Substitutions in a nanobody directed against a PadR family regulator

The target was a PadR family transcriptional regulator from Chloroflexota, with the sequence: MQLQHQMRKGSTPLLILSLLAEQPMYGYQMARELEQRSEGYFEMKEGLLYPALHQMERDGLLKSEWRRVAGSRRRKYYFITEEGRKVLASSVAEWTTFTEELMRVIGGGGHVEPKSIPG

The starting nanobody (VHH), numbered sequentially along its chain, was: EVQLVESGGGLVQPGGSLRLSCAASGFTDKKKLNIGWVRRAPGKGEELVARINASSGSTSYADSVKGRFTISADISKNTAYLQMNSLRVEDTAVYYCARPFFPYSNYLDSFEYWGQGTLVTVSS

Here is the predicted structure of the unmutated complex.
């Protein structure tokens, strides 16, 4: 299952951006949303989630802010930036193309160009 | 209602010691006493300096405080302590006790419940 693990890891930034394009969220909220929407397929562990969030913030795709929720509760909310929205749009296009071409190859779409040899 | 209350801050000279206390109350979800100490120095971000899971005895420390700070807990009093020895001017900060959502987390992002903070000033 190494391939499945790599596909999940590679899709993590796209998934984070797509959630944050809907609304700001804190880390646990993002993990719960992904697990719930995918019926458990996307399990976002701390060791995958937070390094990705921190790197994406360093890259200017996200920003974060501590907000007081109630009483003693505080949460670190993440927000998509304008650059993050641009990356989201291009990433959707790239993953769409990747998926289509991958399925063309493994789905047996091997088209052999006719050669003019007597041929 | 969940509450974390810090005490024990104050003014101390370099090389001195202080002990901070964090009294926890109102936890009804049967989680164990899980406390981290986080500090915020003037103009700087938050740093998790020490963490304890009182049930397992697991502790961890930031490199900046190893050997000088000791975290401990008294489960019967629902209280965690931070013994700070050999204090330096750089230790000046507001110190918060906080509780992570995930047990054993070292990611500050996952700390959900926070106290009001207690000021520690180290100056000559």
């Amino acid at each position: 299952m190494q391939l499945q693990h790599q596909m999940r890891k590679g899709s993590t930034p796209l998934l984070i951006l797509s959630l944050l394009a809907e609304q700001p969220m804190y880390g646990y909220q993002m993990a719960r949303e992904l697990e719930q929407r995918s019926e458990g397929y996307f399990e976002m562990k701390e060791g995958l989630l937070y390094p990705a969030l921190h790197q994406m913030e360093r890259d200017g795709l996200l920003k974060s802010e501590w907000r007081r929720v109630a009483g003693s509760r505080r949460r670190k909310y993440y927000f998509i930036t304008e650059e993050g929205r641009k990356v989201l749009a291009s990433s959707v296009a790239e993953w769409t193309t990747f998926t289509e071409e991958l399925m063309r190859v493994i789905g047996g779409g091997g088209h052999v160009e006719p050669k003019s040899i007597p041929g | 209602e969940v509450q974390l209350v810090e005490s024990g801050g104050g003014l101390v000279q370099p090389g001195g010691s202080l002990r901070l206390s964090c009294a926890a109350s109102g936890f009804t979800d049967k989680k164990k006493l899980n406390i981290g100490w986080v500090r915020r120095a003037p103009g700087k971000g938050e740093e998790l300096v020490a963490r304890i899971n009182a049930s397992s005895g697991s502790t961890s420390y930031a490199d900046s405080v190893k050997g000088r700070f000791t975290i401990s807990a008294d489960i019967s009093k629902n209280t965690a302590y931070l013994q700070m020895n050999s204090l330096r001017v750089e230790d000046t900060a507001v110190y918060y006790c906080a509780r992570p959502f995930f047990p054993y987390s070292n990611y500050l992002d996952s700390f959900e419940y926070w106290g009001q903070g207690t000021l520690v000033t180290v100056s000559s």

All structures were computed, and every statement about binding was inferred from them rather than measured.

1. The variant p.Tyr107Ala/p.Ser110Lys/p.Glu112Tyr, in the binder's CDR3 loop, was predicted to weaken binding greatly. In the starting design, Tyr107 lay against target Glu46, Tyr50 and Pro51, Ser110 grazed the surface, and Glu112 formed salt bridges with target Arg73 and Arg75. The variant had no reliable pose. Losing the ring, losing the acid or adding a positive charge could each have contributed, and the starting design remained the incumbent.

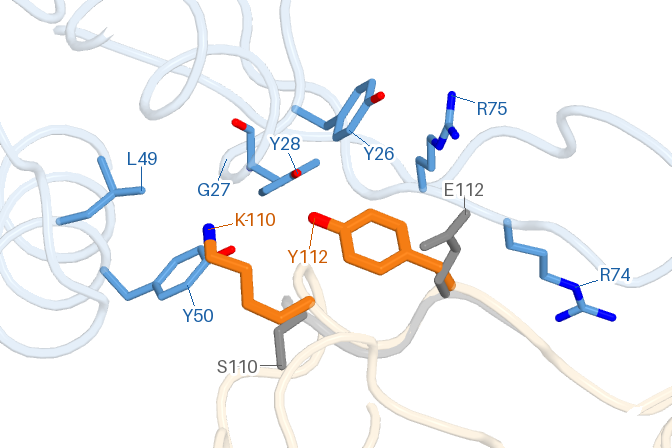
p.Glu112Tyr/p.Ser110Lys overlaid on the incumbent's pose, with old side chains gray, new ones orange and target residues, including Tyr50 and Arg75, blue. Throughout, dashed lines are the polar contacts of just the one model drawn; the description keeps to bonds found in a majority of the models.

2. Predicted affinity was far lower for p.Ser105Lys/p.Asp109Val/p.Tyr113Glu. Within CDR3, Ser105 had hydrogen-bonded to target Glu46, and Tyr113 had rested on target Arg73. Binder Asp109 had made hydrogen bonds to target His54 and Tyr78 and a salt bridge to Lys76. Valine cannot sustain that polar network, although its share of the loss was not isolated and no dependable complex emerged.

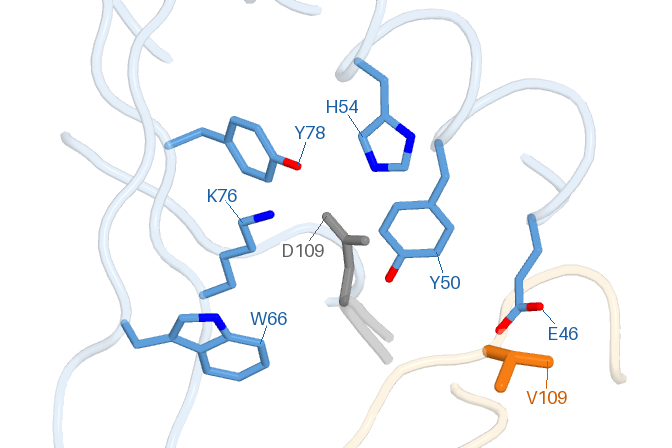
p.Asp109Val overlaid on the incumbent's pose near target His54, Lys76 and Tyr78.

3. The CDR3 combination p.Phe101Ile/p.Phe102Tyr/p.Phe111Glu was predicted to be harmful. Binder Phe101 and Phe102 had both contacted target Tyr28, while Phe111 only brushed target Trp66 and Arg74. A charge in place of Phe111 may have unsettled the loop, but without a credible pose the cause stayed open.

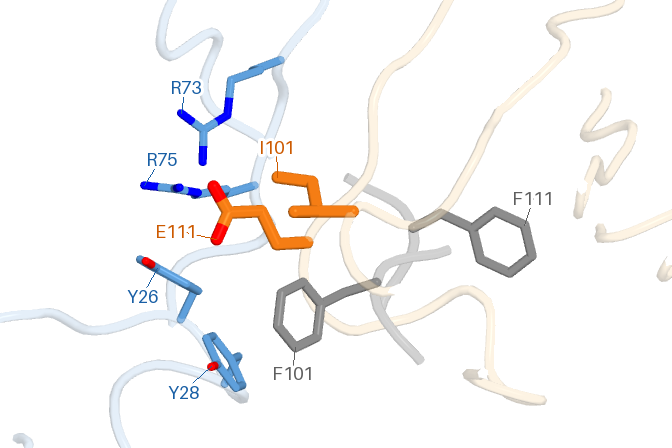
p.Phe111Glu/p.Phe101Ile overlaid on the incumbent's pose with target Tyr28, Arg73 and Arg75.

4. The variant p.Phe101Leu/p.Ser110Lys/p.Glu112Phe was expected to be a much weaker binder, and could not be placed reliably. Besides removing a ring beside target Tyr28, it added a lysine and removed the acid facing target Arg73 and Arg75, as variant 1 had. This shift in charge plausibly suited the target's basic strand poorly.

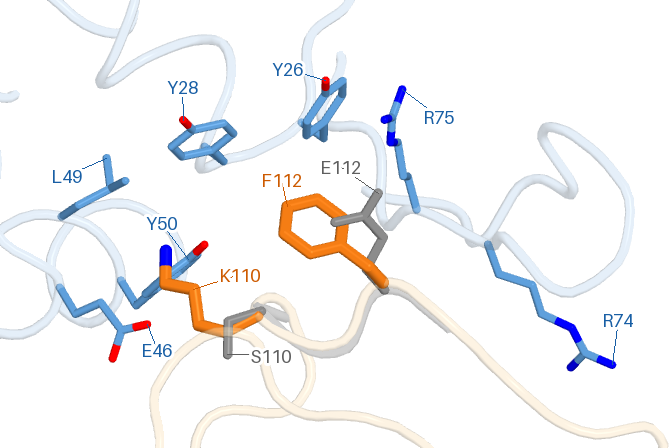
p.Glu112Phe/p.Ser110Lys overlaid on the incumbent's pose with target Tyr50, Arg74 and Arg75.

5. With p.Ser110Val/p.Glu112Asp/p.Tyr113Gln, predicted affinity was lower. The substitutions enlarged a side chain near target Tyr50, shortened the acid that reached Arg73 and Arg75, and removed the ring lying on Arg73. The resulting pose was too uncertain to show which mattered.

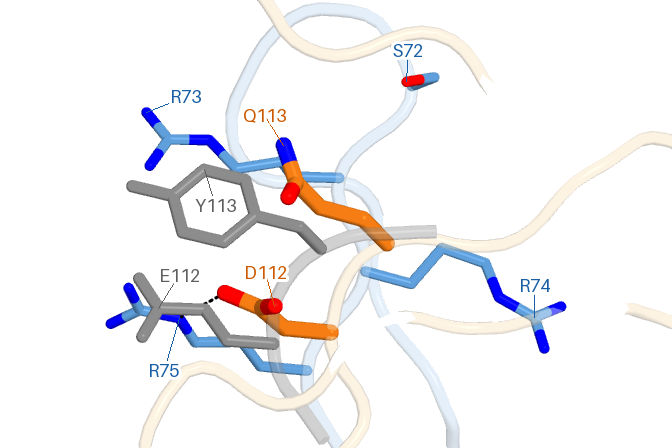
p.Glu112Asp/p.Tyr113Gln beside target Ser72 to Arg75.

6. Alone, p.Glu112Asp was predicted to be harmless but no improvement, so the incumbent stood. Aspartate kept the main-chain hydrogen bond to target Arg74 but lost the salt bridges to Arg73 and Arg75. Those exact pairings thus seemed dispensable, and shortening the acid did not by itself explain variant 5.

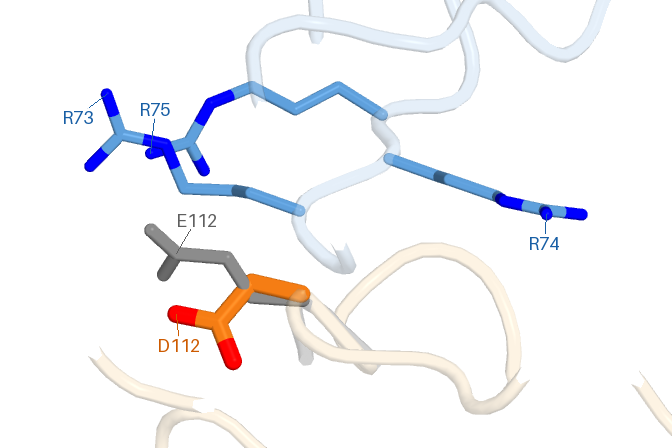
p.Glu112Asp beside target Arg73, Arg74 and Arg75.

7. The single substitution p.Tyr113Arg was predicted to weaken binding. Tyrosine had offered an aromatic surface to target Arg73, whereas arginine would bring like charges together. Lost packing, repulsion or both may explain why no convincing complex was obtained.

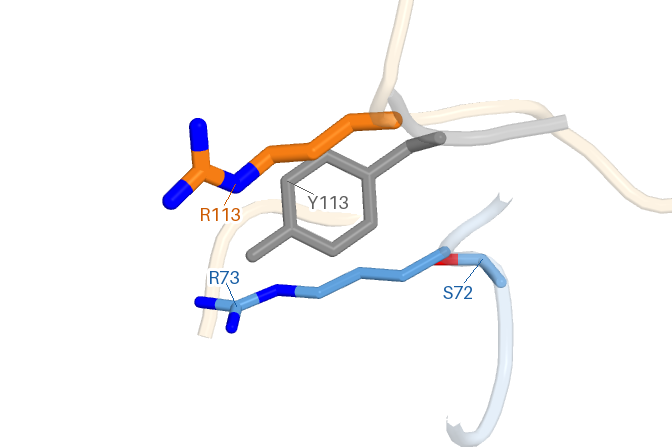
p.Tyr113Arg beside target Ser72 and Arg73.

8. The variant p.Phe101Val/p.Asp109Phe/p.Ser110Asn was predicted to be very harmful, and its placement was unresolved. Phenylalanine could not replace the polar bonds from Asp109 to target His54, Lys76 and Tyr78. This echoed variant 2, although the accompanying changes near target Tyr28 and Tyr50 may also have counted.

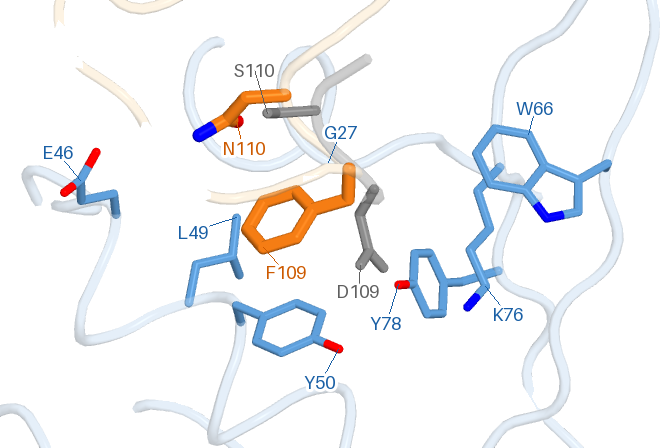
p.Asp109Phe/p.Ser110Asn among target Tyr50, Lys76 and Tyr78.

9. Predicted affinity was essentially unchanged by p.Leu33Phe/p.Ser55Tyr/p.Glu112Asp, which was not carried forward. Neither position 33 in CDR1 nor position 55 in CDR2 engaged the target consistently, before or after. Binder Asp112 retained the main-chain bond to target Arg74 and this time paired with Arg73.

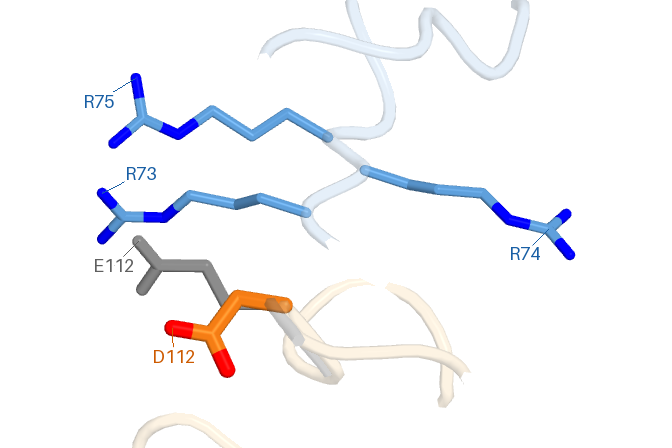
p.Glu112Asp with target Arg73, Arg74 and Arg75.

10. The variant p.Asp109Glu/p.Ser110Ala/p.Glu112Asp was expected to bind about as well as the incumbent, which was retained. Binder Glu109 kept the hydrogen bond to target His54 but lost the bond to Tyr78 and the salt bridge to Lys76. Binder Ala110 settled against target Tyr50, and Asp112 paired with target Arg73 and Arg75. Elsewhere, Phe101 gained contact with target Tyr26, while Val2 lost its backbone bond to target Ser72. Keeping both positions acidic apparently allowed some rearrangement.

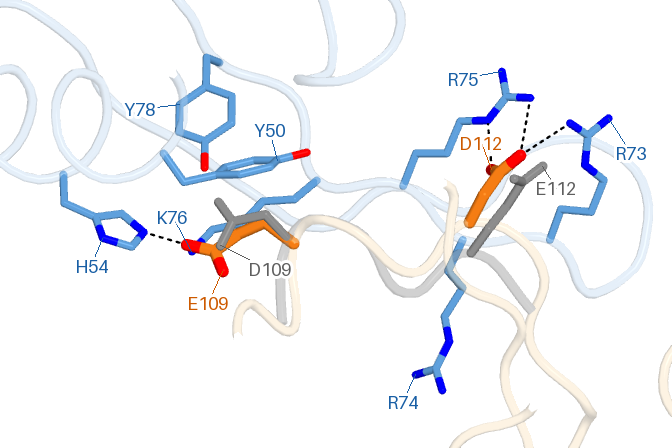
p.Asp109Glu/p.Glu112Asp with target His54, Arg73, Arg75 and Lys76.

11. Predicted affinity was lower with p.Asp109Ser/p.Ser110Leu/p.Glu112Phe. The carboxylates facing target Lys76, Arg73 and Arg75 were gone, and no trustworthy pose remained. The contrast with variant 10 suggested a need for negative charge, although the leucine's effect could not be separated.

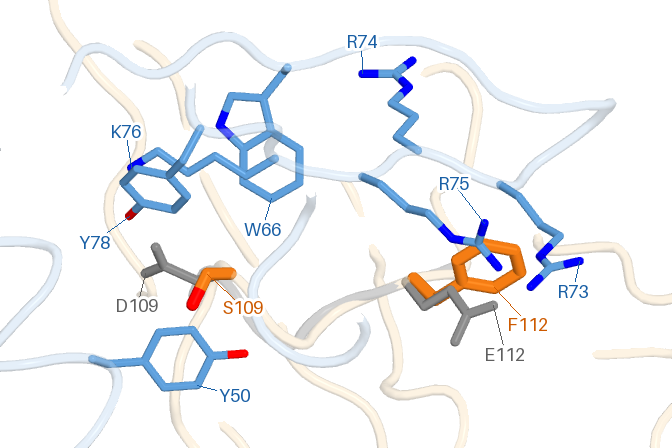
p.Asp109Ser/p.Glu112Phe overlaid on the incumbent's pose with target Arg73, Arg75 and Lys76.

12. On its own, p.Glu112Thr was predicted to be harmful. Threonine, neutral and branched near the backbone, could not form salt bridges to target Arg73 and Arg75, and the pose became uncertain. Since aspartate had been tolerated even without those bridges, general attraction to the basic strand probably mattered more than any particular pairing.

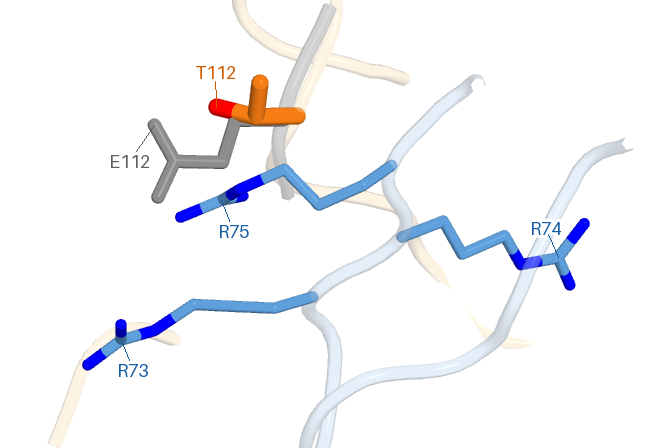
p.Glu112Thr beside target Arg73, Arg74 and Arg75.

13. The CDR3 substitution p.Phe102Ser was predicted to strengthen binding, and this variant became the incumbent. Phenylalanine had lain against target Tyr28 and Glu46, whereas serine made no persistent contact. The contacts therefore did not explain the gain, though a smaller residue may have let the loop settle more easily.

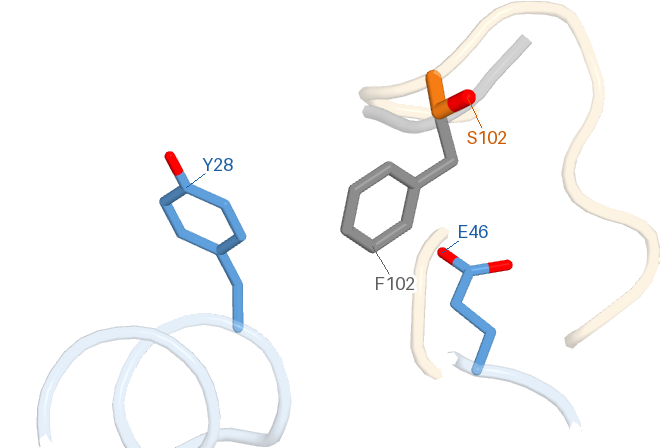
p.Phe102Ser beside target Tyr28 and Glu46.

14. Added to the new incumbent, p.Leu108Phe/p.Asp109Ile/p.Ser110Tyr was predicted to weaken binding severely. Binder Leu108 had only skimmed target Trp66, as Ser110 had target Glu46 and Tyr50. The variant put bulky rings on either side of position 109 and removed its carboxylate, so crowding or lost polar bonds could account for the absence of a reliable pose.

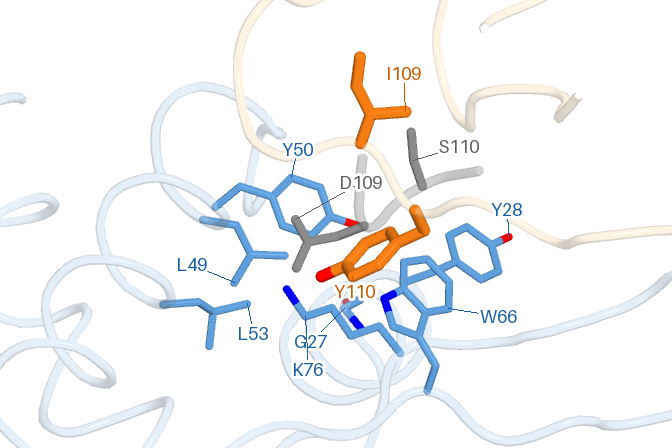
p.Asp109Ile/p.Ser110Tyr overlaid on the incumbent's pose with target Tyr50, Trp66 and Lys76.

15. The variant p.Tyr107Val was expected to be a far weaker binder. Tyrosine had covered the helical surface formed by target Glu46, Tyr50 and Pro51, and valine yielded no well-defined complex. This isolated change suggested that a small hydrophobic residue could not stand in for the broad ring.

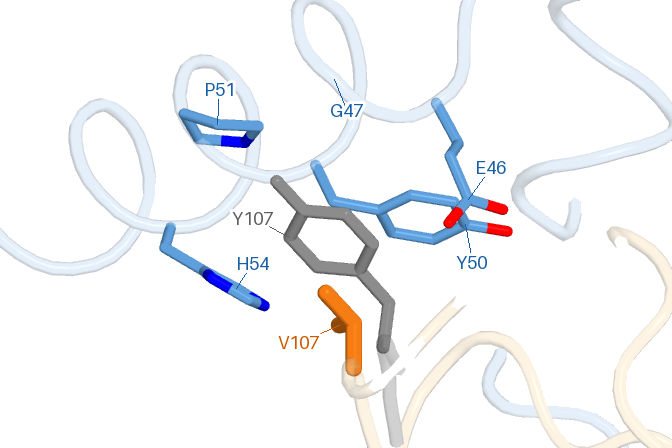
p.Tyr107Val beside target Glu46, Gly47, Tyr50 and Pro51.

16. With p.Asp29Phe/p.Phe101Glu/p.Ser110Val, predicted affinity was much higher, and all three substitutions were carried forward. Position 101 exchanged contact with target Tyr28 for packing against Arg73, bringing an acid to the basic strand, though without a salt bridge. Val110 packed against target Tyr50, which serine had scarcely reached, while Phe29 in CDR1, like its predecessor, had no lasting target contact. The binder's own framework Glu46 gained a salt bridge to target Arg74, and binder Ser102 and Pro103 came to rest on target Tyr28. The hydrogen bonds from Val2 to target Ser72 and from the Ser105 side chain to target Glu46 were lost, as was the contact of Trp114 with target Trp66. Better charge matching and packing were plausible causes, but no single substitution could be credited.

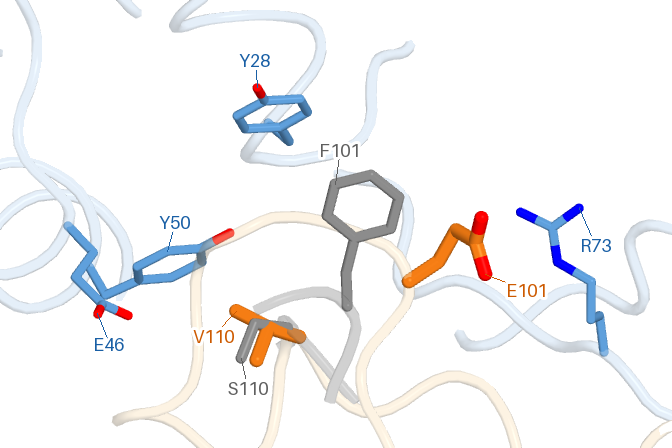
p.Ser110Val/p.Phe101Glu with target Tyr28, Glu46, Tyr50 and Arg73.

17. The combination p.Tyr104Thr/p.Tyr107Arg/p.Glu112Asp was predicted to be highly harmful. In the incumbent's CDR3, Tyr104 lay against target Tyr28, Glu46 and Tyr50 and hydrogen-bonded to the Met44 backbone, while Tyr107 covered target Glu46, Gly47, Tyr50 and Pro51. The variant lacked a dependable pose. As Asp112 had been tolerated in the starting design, replacement of the tyrosines was the likelier cause.

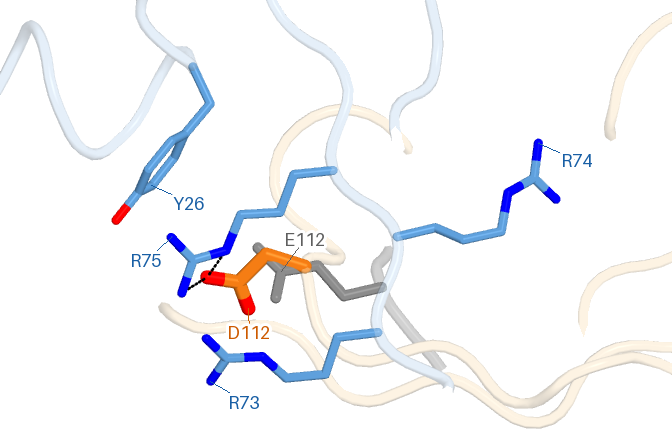
p.Glu112Asp with target Tyr26, Arg73, Arg74 and Arg75.

The best design overall was variant 16, which carried p.Asp29Phe/p.Phe101Glu/p.Phe102Ser/p.Ser110Val. Its interface was modelled with confidence, and it was expected to be a far stronger binder than the starting nanobody.

Its sequence was: EVQLVESGGGLVQPGGSLRLSCAASGFTFKKKLNIGWVRRAPGKGEELVARINASSGSTSYADSVKGRFTISADISKNTAYLQMNSLRVEDTAVYYCARPESPYSNYLDVFEYWGQGTLVTVSS

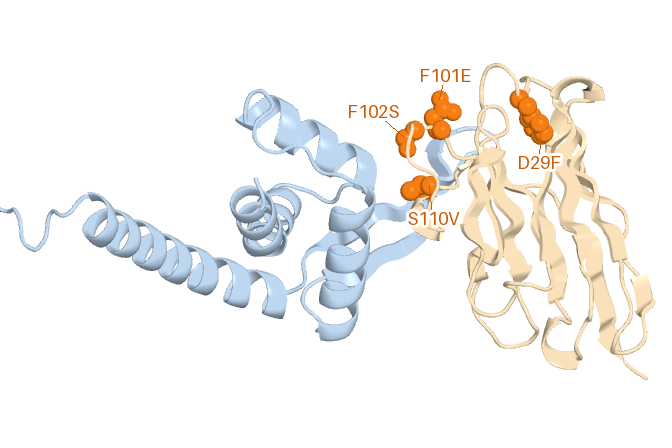
The whole final complex, with the target pale blue, the binder pale orange and the substituted side chains as orange spheres.

Taken together, the predictions favored a CDR3 that presented aromatic rings to the target's helices and acids to its basic strand. Binder position 107 called for a broad ring over target Glu46, Tyr50 and Pro51, with Tyr104 probably serving a similar role alongside it. Position 112 accepted glutamate or aspartate opposite target Arg73 and Arg75, and position 113 favored tyrosine over arginine against target Arg73. Position 109 appeared to need an acid near target His54 and Lys76, although it was never changed alone.

Around this core, the predictions favored a small serine over phenylalanine at binder position 102 and, as a group, Glu101, Val110 and Phe29. The changes to avoid were removing the interface tyrosines, neutralizing positions 109 or 112, and adding positive charge near the target's arginines.